# Nanobody binder to a cyanobacterial HPt domain

## The target and its site

The target is an HPt domain-containing protein from Cyanophyceae, and the sequence used here may be one domain of a longer protein. HPt domains pass phosphoryl groups along bacterial signalling pathways. The binder is a nanobody (VHH) of 126 residues, numbered sequentially rather than by an antibody scheme. Every structure and every change in binding described here is computed by a model; none is measured.

Target sequence: MSQDQEWLVRLQFLEEAQEYLSTMESELLGLSSKGVTQEGYNSILRAAHSIKGGSALMGFAELSQVAHRLEDFFKVLRAGSSS

Starting binder, the first template: QVQLVESGGGSVQAGGSLRLSCAASGNTSSLKAMGWFRQAPGKEREGVAALFTGDGTTYYADSVKGRFTVSLDNAKNTVYLQMNSLKPEDTALYYCAAAELVNRLLILDPLVYQYWGQGTQVTVSA

Folding the sequences together gives this model.
């Protein structure tokens, strides 16, 4: 893969990551207004997992670490809400 | 809400073929990826084959490349898995899955899939 093609793949991933972040924001706003659902947490967790994994593969180590911490945080929140 | 129903599983001798079908219903226009996963007894669920619904790009696990083909009939909202040259190692419960948002890099990762079918058994005897 050429240097230009590698850059384009990374840019595509970053655009997808923005979409994942928008999904997380939308779910969090919905959770606060409609109460907390397991489906909402699951959607957030899938987004965080996707950013973590994709960032690691693309060499965005800091973004991957942030996504990992978010994933861990929401796993705790989901577990605490399923009483 | 999306519902997925698999069919086409069964028993076959090594070297044989099977075709799995997965019919999707509900809000299917939101789906960005559909694919097939499998789980053998005592093993974790693993990705087999998947595609993006928008451009039809397909992805395969190395263990099935050249033997399995995933395809989509948009008119029927049905994804297929054509399995040729089957081996005993292919014996597993096969699941259809779908996602509204998926990273191409993780398209074979079961943790990014939102909707799941109940599975159809494939048994390949020596």

The site lies on the target's helices. It combines greasy residues (F13, L57, M58), small ones (S50, G53), acids (E16, E19) and the basic or polar pair R46 and H49, with Y20 at one side. In the starting model, binder K32 in CDR1 forms a salt bridge with target E19, and CDR3 supplies the other main contacts. L101 lies against E19 and Y20, N103 against F13 and Y20, L105 against L57 and M58, and L106 against S50 and G53. Further along, D109 hydrogen-bonds to H49, L111 rests on H49, and Q114 rests on R46.

## CDR1 and the E16 to Y20 stretch

The binder bearing K32M, R104K and L105A is predicted to stick to the target worse than the template. In the template, K32 pairs with target E19, L105 covers L57 and M58, and R104 only skirts Q12 and E16. The model does not place the mutant reliably, so its new contacts cannot be read. Methionine has no charge to offer E19 and alanine offers little greasy surface, which may account for the loss, though the three replacements are not separated. The template stays as it is.

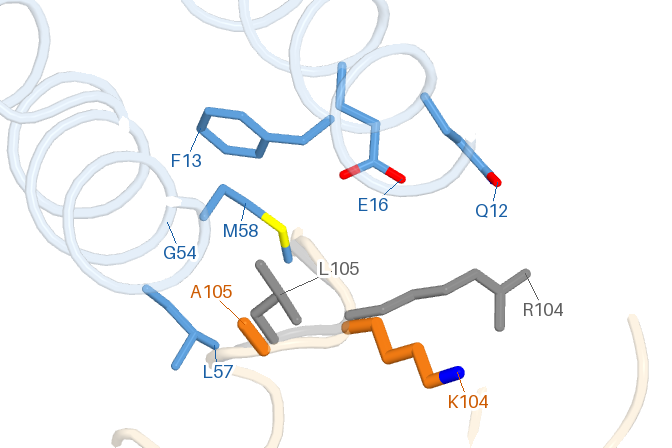
Close-up of L105A and R104K near target residues Q12, F13, E16, G54, L57 and M58, with the old side chains gray, the new ones orange and the target's residues blue. Dashes in these pictures mark polar contacts in a single prediction; the text follows the consensus of the predictions, so the two can differ.

Engineered into the template, the N103T replacement is predicted to tighten binding to the target by a wide margin. N103 touches F13 and Y20 and makes a backbone hydrogen bond to Y20. T103 keeps all of that and adds a hydrogen bond to E16, while neighbouring L105 shifts from L57 towards F13. Threonine pairs a hydroxyl with a methyl group, which probably suits a spot between an acid and aromatic rings. This is a single replacement, so the predicted gain belongs to it. N103T is carried forward.

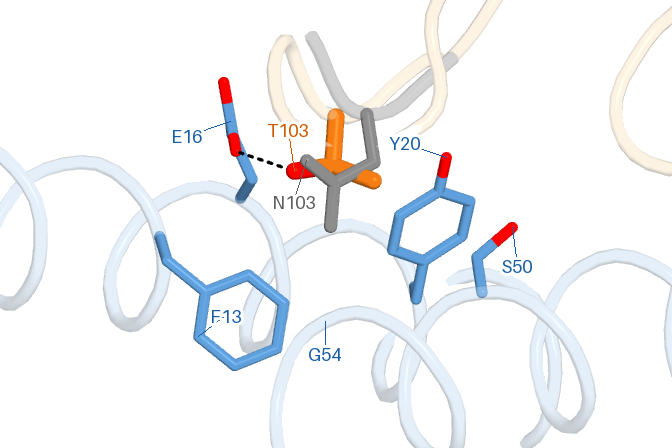
Close-up of N103T near target residues F13, E16, Y20, S50 and G54.

## The H49 and R46 side

Affinity for the target following L106M, L111I and V112Y, with the template as reference, is predicted to decrease sharply. L106 sits on S50 and G53, L111 on H49, and V112 lies close to R46, H49 and S50 without firm contact. No dependable pose emerges for the mutant. Methionine and isoleucine stay greasy, whereas tyrosine is much larger than valine, so crowding at 112 is a plausible cause that this mutant cannot isolate. The template is kept.

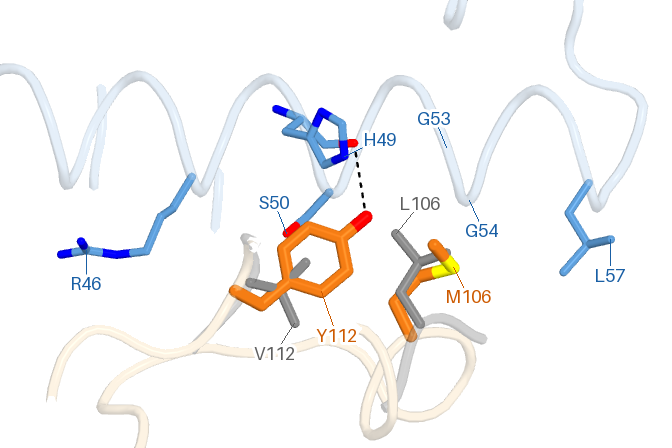
Close-up of L106M and V112Y near target residues R46, H49, S50, G53, G54 and L57.

The binder bearing Y113E and Q114S is predicted to stick to the target far worse than the template. Y113 makes only marginal contact with R46, and so does E113; no salt bridge appears despite the opposite charges. Q114 rests on R46, but S114 merely grazes it, while T103 gains contact with E16. The shorter serine probably gives up useful surface, yet these small shifts do not explain so large a predicted drop. Neither replacement is carried forward.

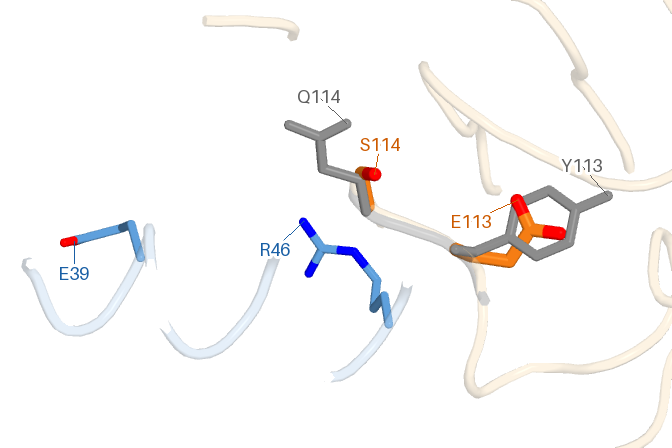
Close-up of Q114S and Y113E near target residues E39 and R46.

Engineered into the template, R104K together with D109E is predicted to loosen binding to the target severely. R104 now hydrogen-bonds to Q12 and lies against it, and D109 does the same with H49. The mutant's interface is not resolved with confidence. Both replacements preserve charge, which suggests that charge alone does not meet the need here and that side-chain size or shape matters at one or both positions. The template remains unchanged.

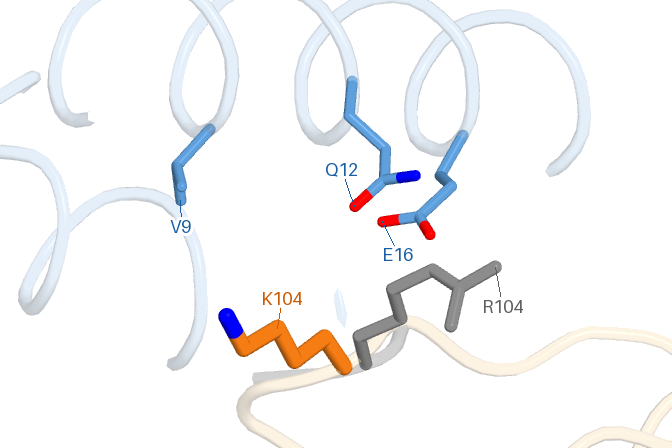
Close-up of R104K, laid onto the earlier design's pose, near target residues V9, Q12 and E16.

## The F13, L57 and M58 patch

Affinity for the target following T103S and L111M, with the template as reference, is predicted to decrease. S103 retains the hydrogen bond to E16, the backbone hydrogen bond to Y20 and the contact with Y20, but it no longer touches F13. M111 still rests on H49, as L111 does. Serine lacks threonine's methyl group, so lost greasy contact with F13 is a likely contributor, although L111M may share the blame. The template stands.

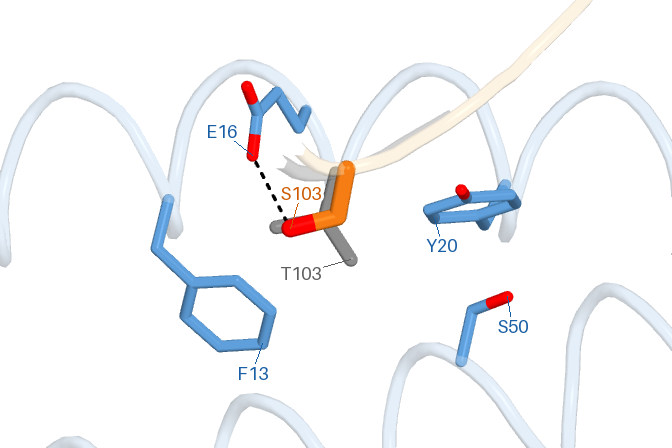
Close-up of T103S near target residues F13, E16, Y20 and S50.

The binder bearing L101T and L105F is predicted to stick to the target far worse than the template. L101 covers E19 and Y20, while L105 nestles among F13, G54 and M58. The mutant has no trustworthy pose to compare with these contacts. Threonine is smaller and more polar than leucine, and phenylalanine is bulkier, so either change could upset the fit. The pair is dropped.

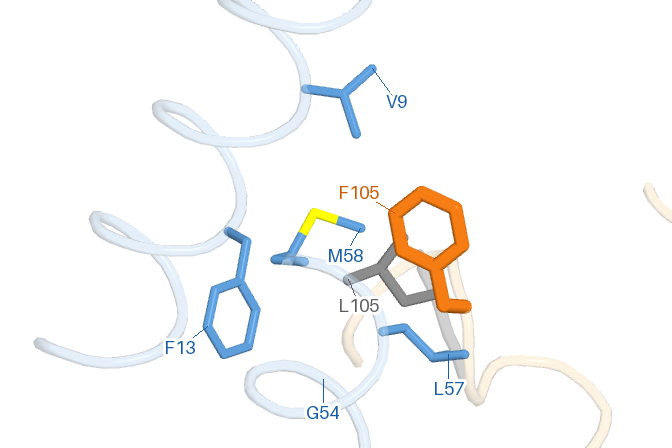
Close-up of L105F near target residues V9, F13, G54, L57 and M58.

Engineered into the template, R104Y with L106P is predicted to loosen binding to the target by a large amount. R104 hydrogen-bonds to Q12, and L106 lies on S50 and G53; what replaces those contacts is uncertain in the model. Tyrosine removes the positive charge at 104, and proline both trims the greasy side chain at 106 and restricts the backbone. Either could contribute, and nothing here tells them apart. The template continues without them.

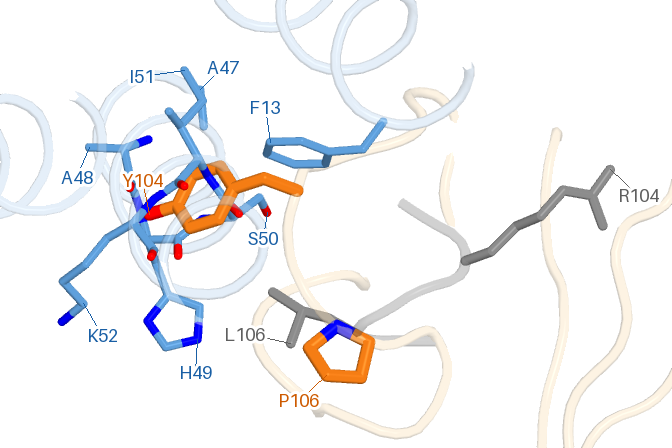
Close-up of R104Y and L106P, laid onto the earlier design's pose, near target residues F13, A47, A48, H49, S50, I51 and K52.

Affinity for the target following L101P and L105F, with the template as reference, is predicted to decrease greatly. The positions are those of the L101T and L105F mutant, with proline now at 101. L101 again starts against E19 and Y20, and L105 against F13, G54 and M58, and again the model settles on no clear arrangement. Extra bulk at 105 may be the common problem, but position 101 changes in both mutants, so the question stays open. Neither replacement is kept.

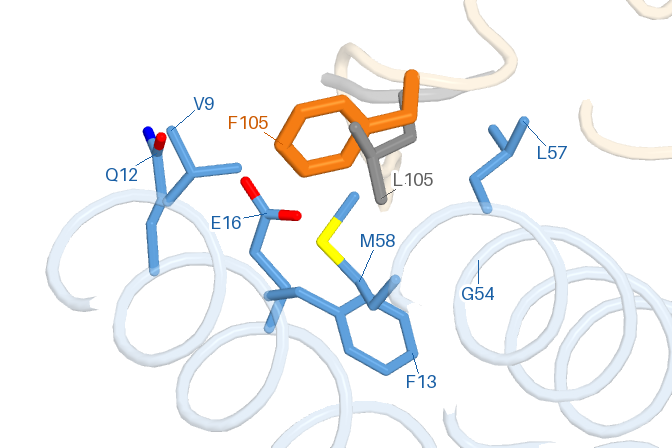
Close-up of L105F near target residues V9, Q12, F13, E16, G54, L57 and M58.

## The E39, R46 and H49 edge

The binder bearing L111Q and Q114R is predicted to stick to the target better than the template. Q111 keeps L111's contact with H49 and adds a hydrogen bond to it. R114 still lies on R46, now also touches E39, and forms a salt bridge with that acid. The bridge probably outweighs the like charge of nearby R46, though the model does not divide the gain between the two replacements. Both are carried forward.

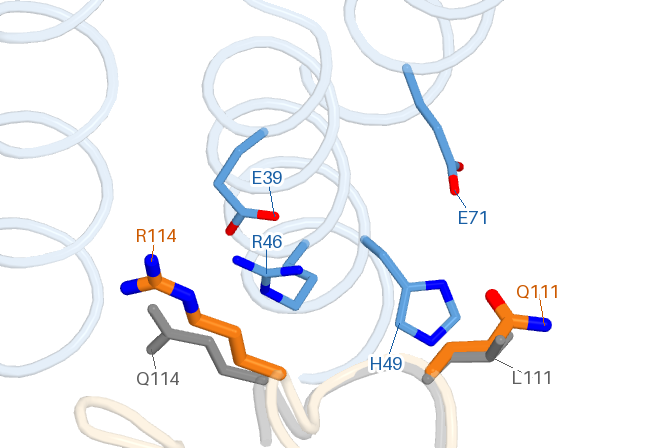
Close-up of Q114R and L111Q near target residues E39, R46, H49 and E71.

Engineered into the template, the L106F replacement is predicted to loosen binding to the target drastically. On paper F106 gains contact: it keeps S50 and G53 and adds G54 and L57, and R104 picks up a salt bridge with E16. In exchange, L105 leaves F13 and D109 no longer lies against H49. The larger ring may be pushing its neighbours out of place. As the only change, L106F owns this predicted loss, and the template keeps L106.

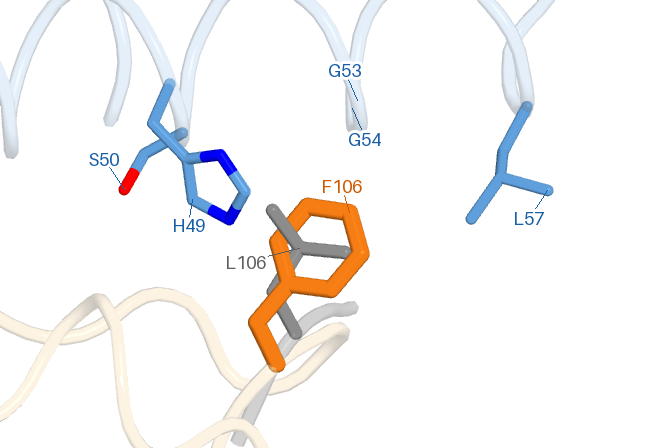
Close-up of L106F near target residues H49, S50, G53, G54 and L57.

Affinity for the target following V102R, L105A and R114E, with the template as reference, is predicted to decrease markedly. V102 only brushes E16 and Y20, L105 covers F13, G54 and M58, and R114 pairs with E39. The mutant's contacts cannot be assigned with confidence. Glutamate at 114 would face E39 with the same charge, and alanine shrinks the greasy contact at 105; both are likely costs, but they are not separated. The template is retained.

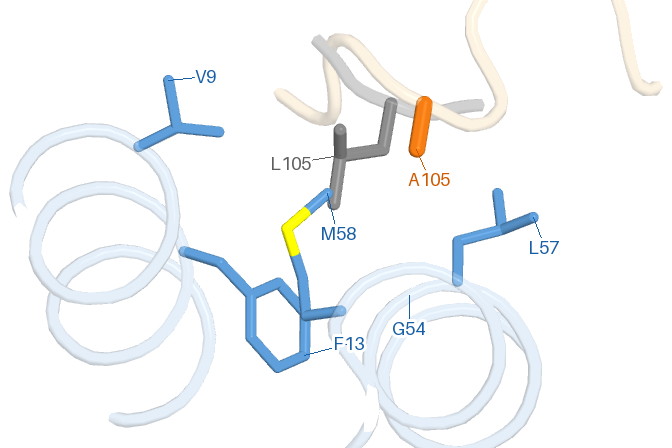
Close-up of L105A near target residues V9, F13, G54, L57 and M58.

The binder bearing V112Y alone is predicted to stick to the target far worse than the template. V112 sits near R46, H49 and S50 without pressing on them, and the model finds no convincing placement for Y112. Tyrosine's size is the likeliest reason in so close a space. With nothing else altered, the predicted penalty is its own. V112 stays in the template.

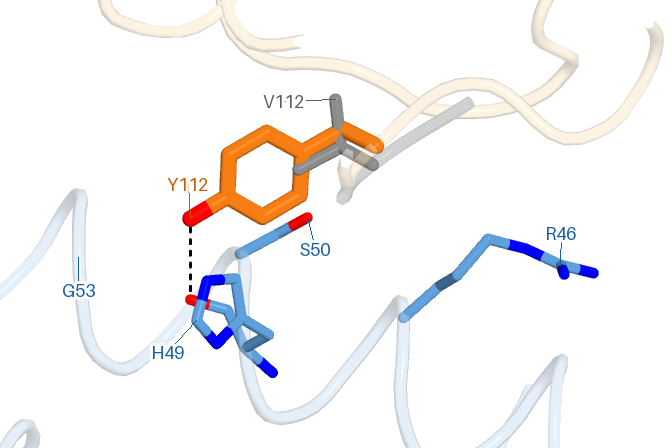
Close-up of V112Y near target residues R46, H49, S50 and G53.

## Both ends of the paratope

Engineered into the template, V102S with R114Q is predicted to loosen binding to the target. S102 gains a backbone hydrogen bond to Y20, but Q114 touches only R46 and gives up the salt bridge with E39. Elsewhere, K32 loses its bridge to E19, T103 loses its hydrogen bond to E16, and L101 moves from E19 to R46. Uncharged glutamine cannot replace arginine's pairing with E39, a probable part of the loss. The template is unaltered.

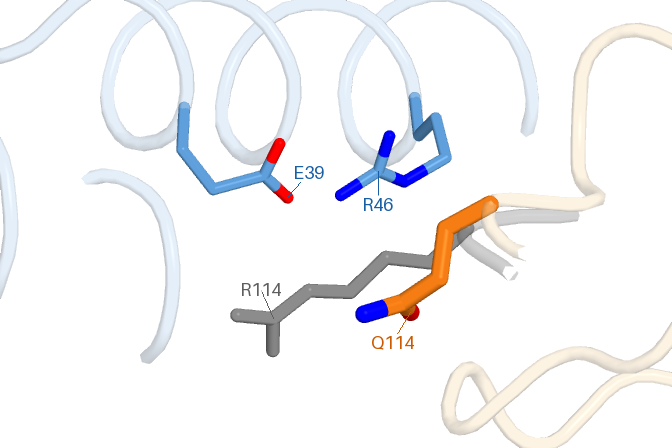
Close-up of R114Q near target residues E39 and R46.

Affinity for the target following T103N and R114N, with the template as reference, is predicted to decrease. N103 hydrogen-bonds to Y20 and S50 but gives up E16, and N114 touches R46 without reaching E39 in a salt bridge. V102 gains contact with E16 and a backbone hydrogen bond to Y20, and R104 gains a salt bridge with E16, while K32 loses its own with E19. The new contacts apparently do not repay the lost charge pairs. Both replacements are set aside.

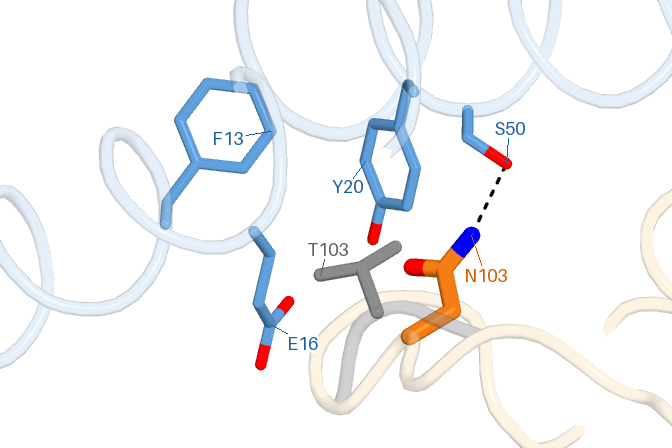
Close-up of T103N near target residues F13, E16, Y20 and S50.

The binder bearing K32R, I107P and V112T is predicted to stick to the target far better than the template. R32 maintains the salt bridge with E19, P107 has no steady target contact, just like I107, and T112 stays near R46, H49 and S50. R104 gains a backbone hydrogen bond to E16, while L106 lets go of S50. These modest changes do not explain the size of the predicted gain; proline may help by stiffening the loop. All three replacements are carried forward together.

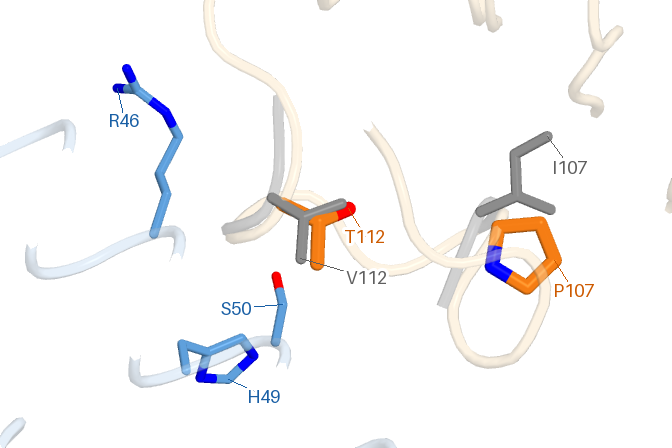
Close-up of V112T and I107P near target residues R46, H49 and S50.

Engineered into the template, V102L with R114E is predicted to loosen binding to the target heavily. L102 makes a backbone hydrogen bond to Y20, and R104 lies against E16. E114 still touches R46 but has no salt bridge with E39, and T103 swaps its hydrogen bond from E16 to S50. Placing an acid near E39 probably creates repulsion where there was attraction, although V102L may also contribute. The template is not changed.

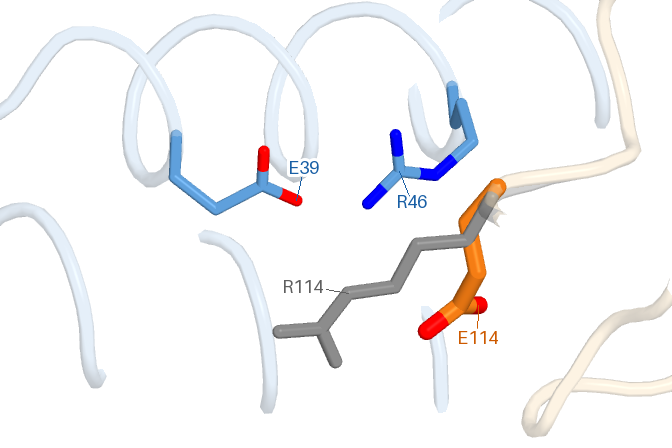
Close-up of R114E near target residues E39 and R46.

The best design overall is therefore the mutant that adds K32R, I107P and V112T to N103T, L111Q and Q114R. Its interface is modelled with confidence, and its predicted binding is far better than the starting binder's.

Final binder: QVQLVESGGGSVQAGGSLRLSCAASGNTSSLRAMGWFRQAPGKEREGVAALFTGDGTTYYADSVKGRFTVSLDNAKNTVYLQMNSLKPEDTALYYCAAAELVTRLLPLDPQTYRYWGQGTQVTVSA

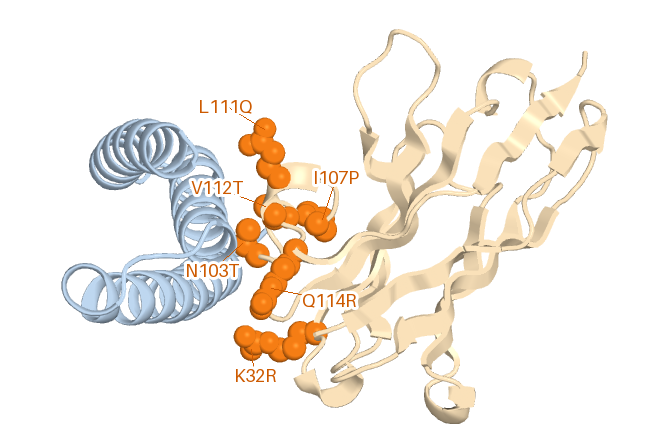
The whole final complex, with the target pale blue, the binder pale orange and the side chains that differ from the start shown as orange spheres.

## What this target wants from a binder

The predictions favor a basic residue at 32 to pair with E19; lysine and arginine both do so. At 103 they favor threonine, which beats asparagine on its own in the starting binder and reaches E16 while its backbone holds Y20. Serine and asparagine at 103 also appear in weaker mutants later, each with a second change.

Leucines at 101, 105 and 106 supply the greasy contact. Only L106F is tested alone, and it argues against extra bulk there. Alanine and phenylalanine at 105, and threonine and proline at 101, occur only in weaker combinations, so the case for leucine there is suggestive. The same caution applies to keeping R104 and D109, whose replacements are never isolated.

Towards the end of CDR3, the predictions favor glutamine at 111 for H49 and arginine at 114 for E39, two changes that arrive together. Every later mutant that loses R114 is predicted to bind less well, always with other changes present. Position 112 should stay small: V112Y fails alone in the model, while threonine is tolerated within a favorable trio. Above all, avoid an acid facing E39 and bulky rings at 106 or 112, and do not take a longer list of contacts as proof of better binding.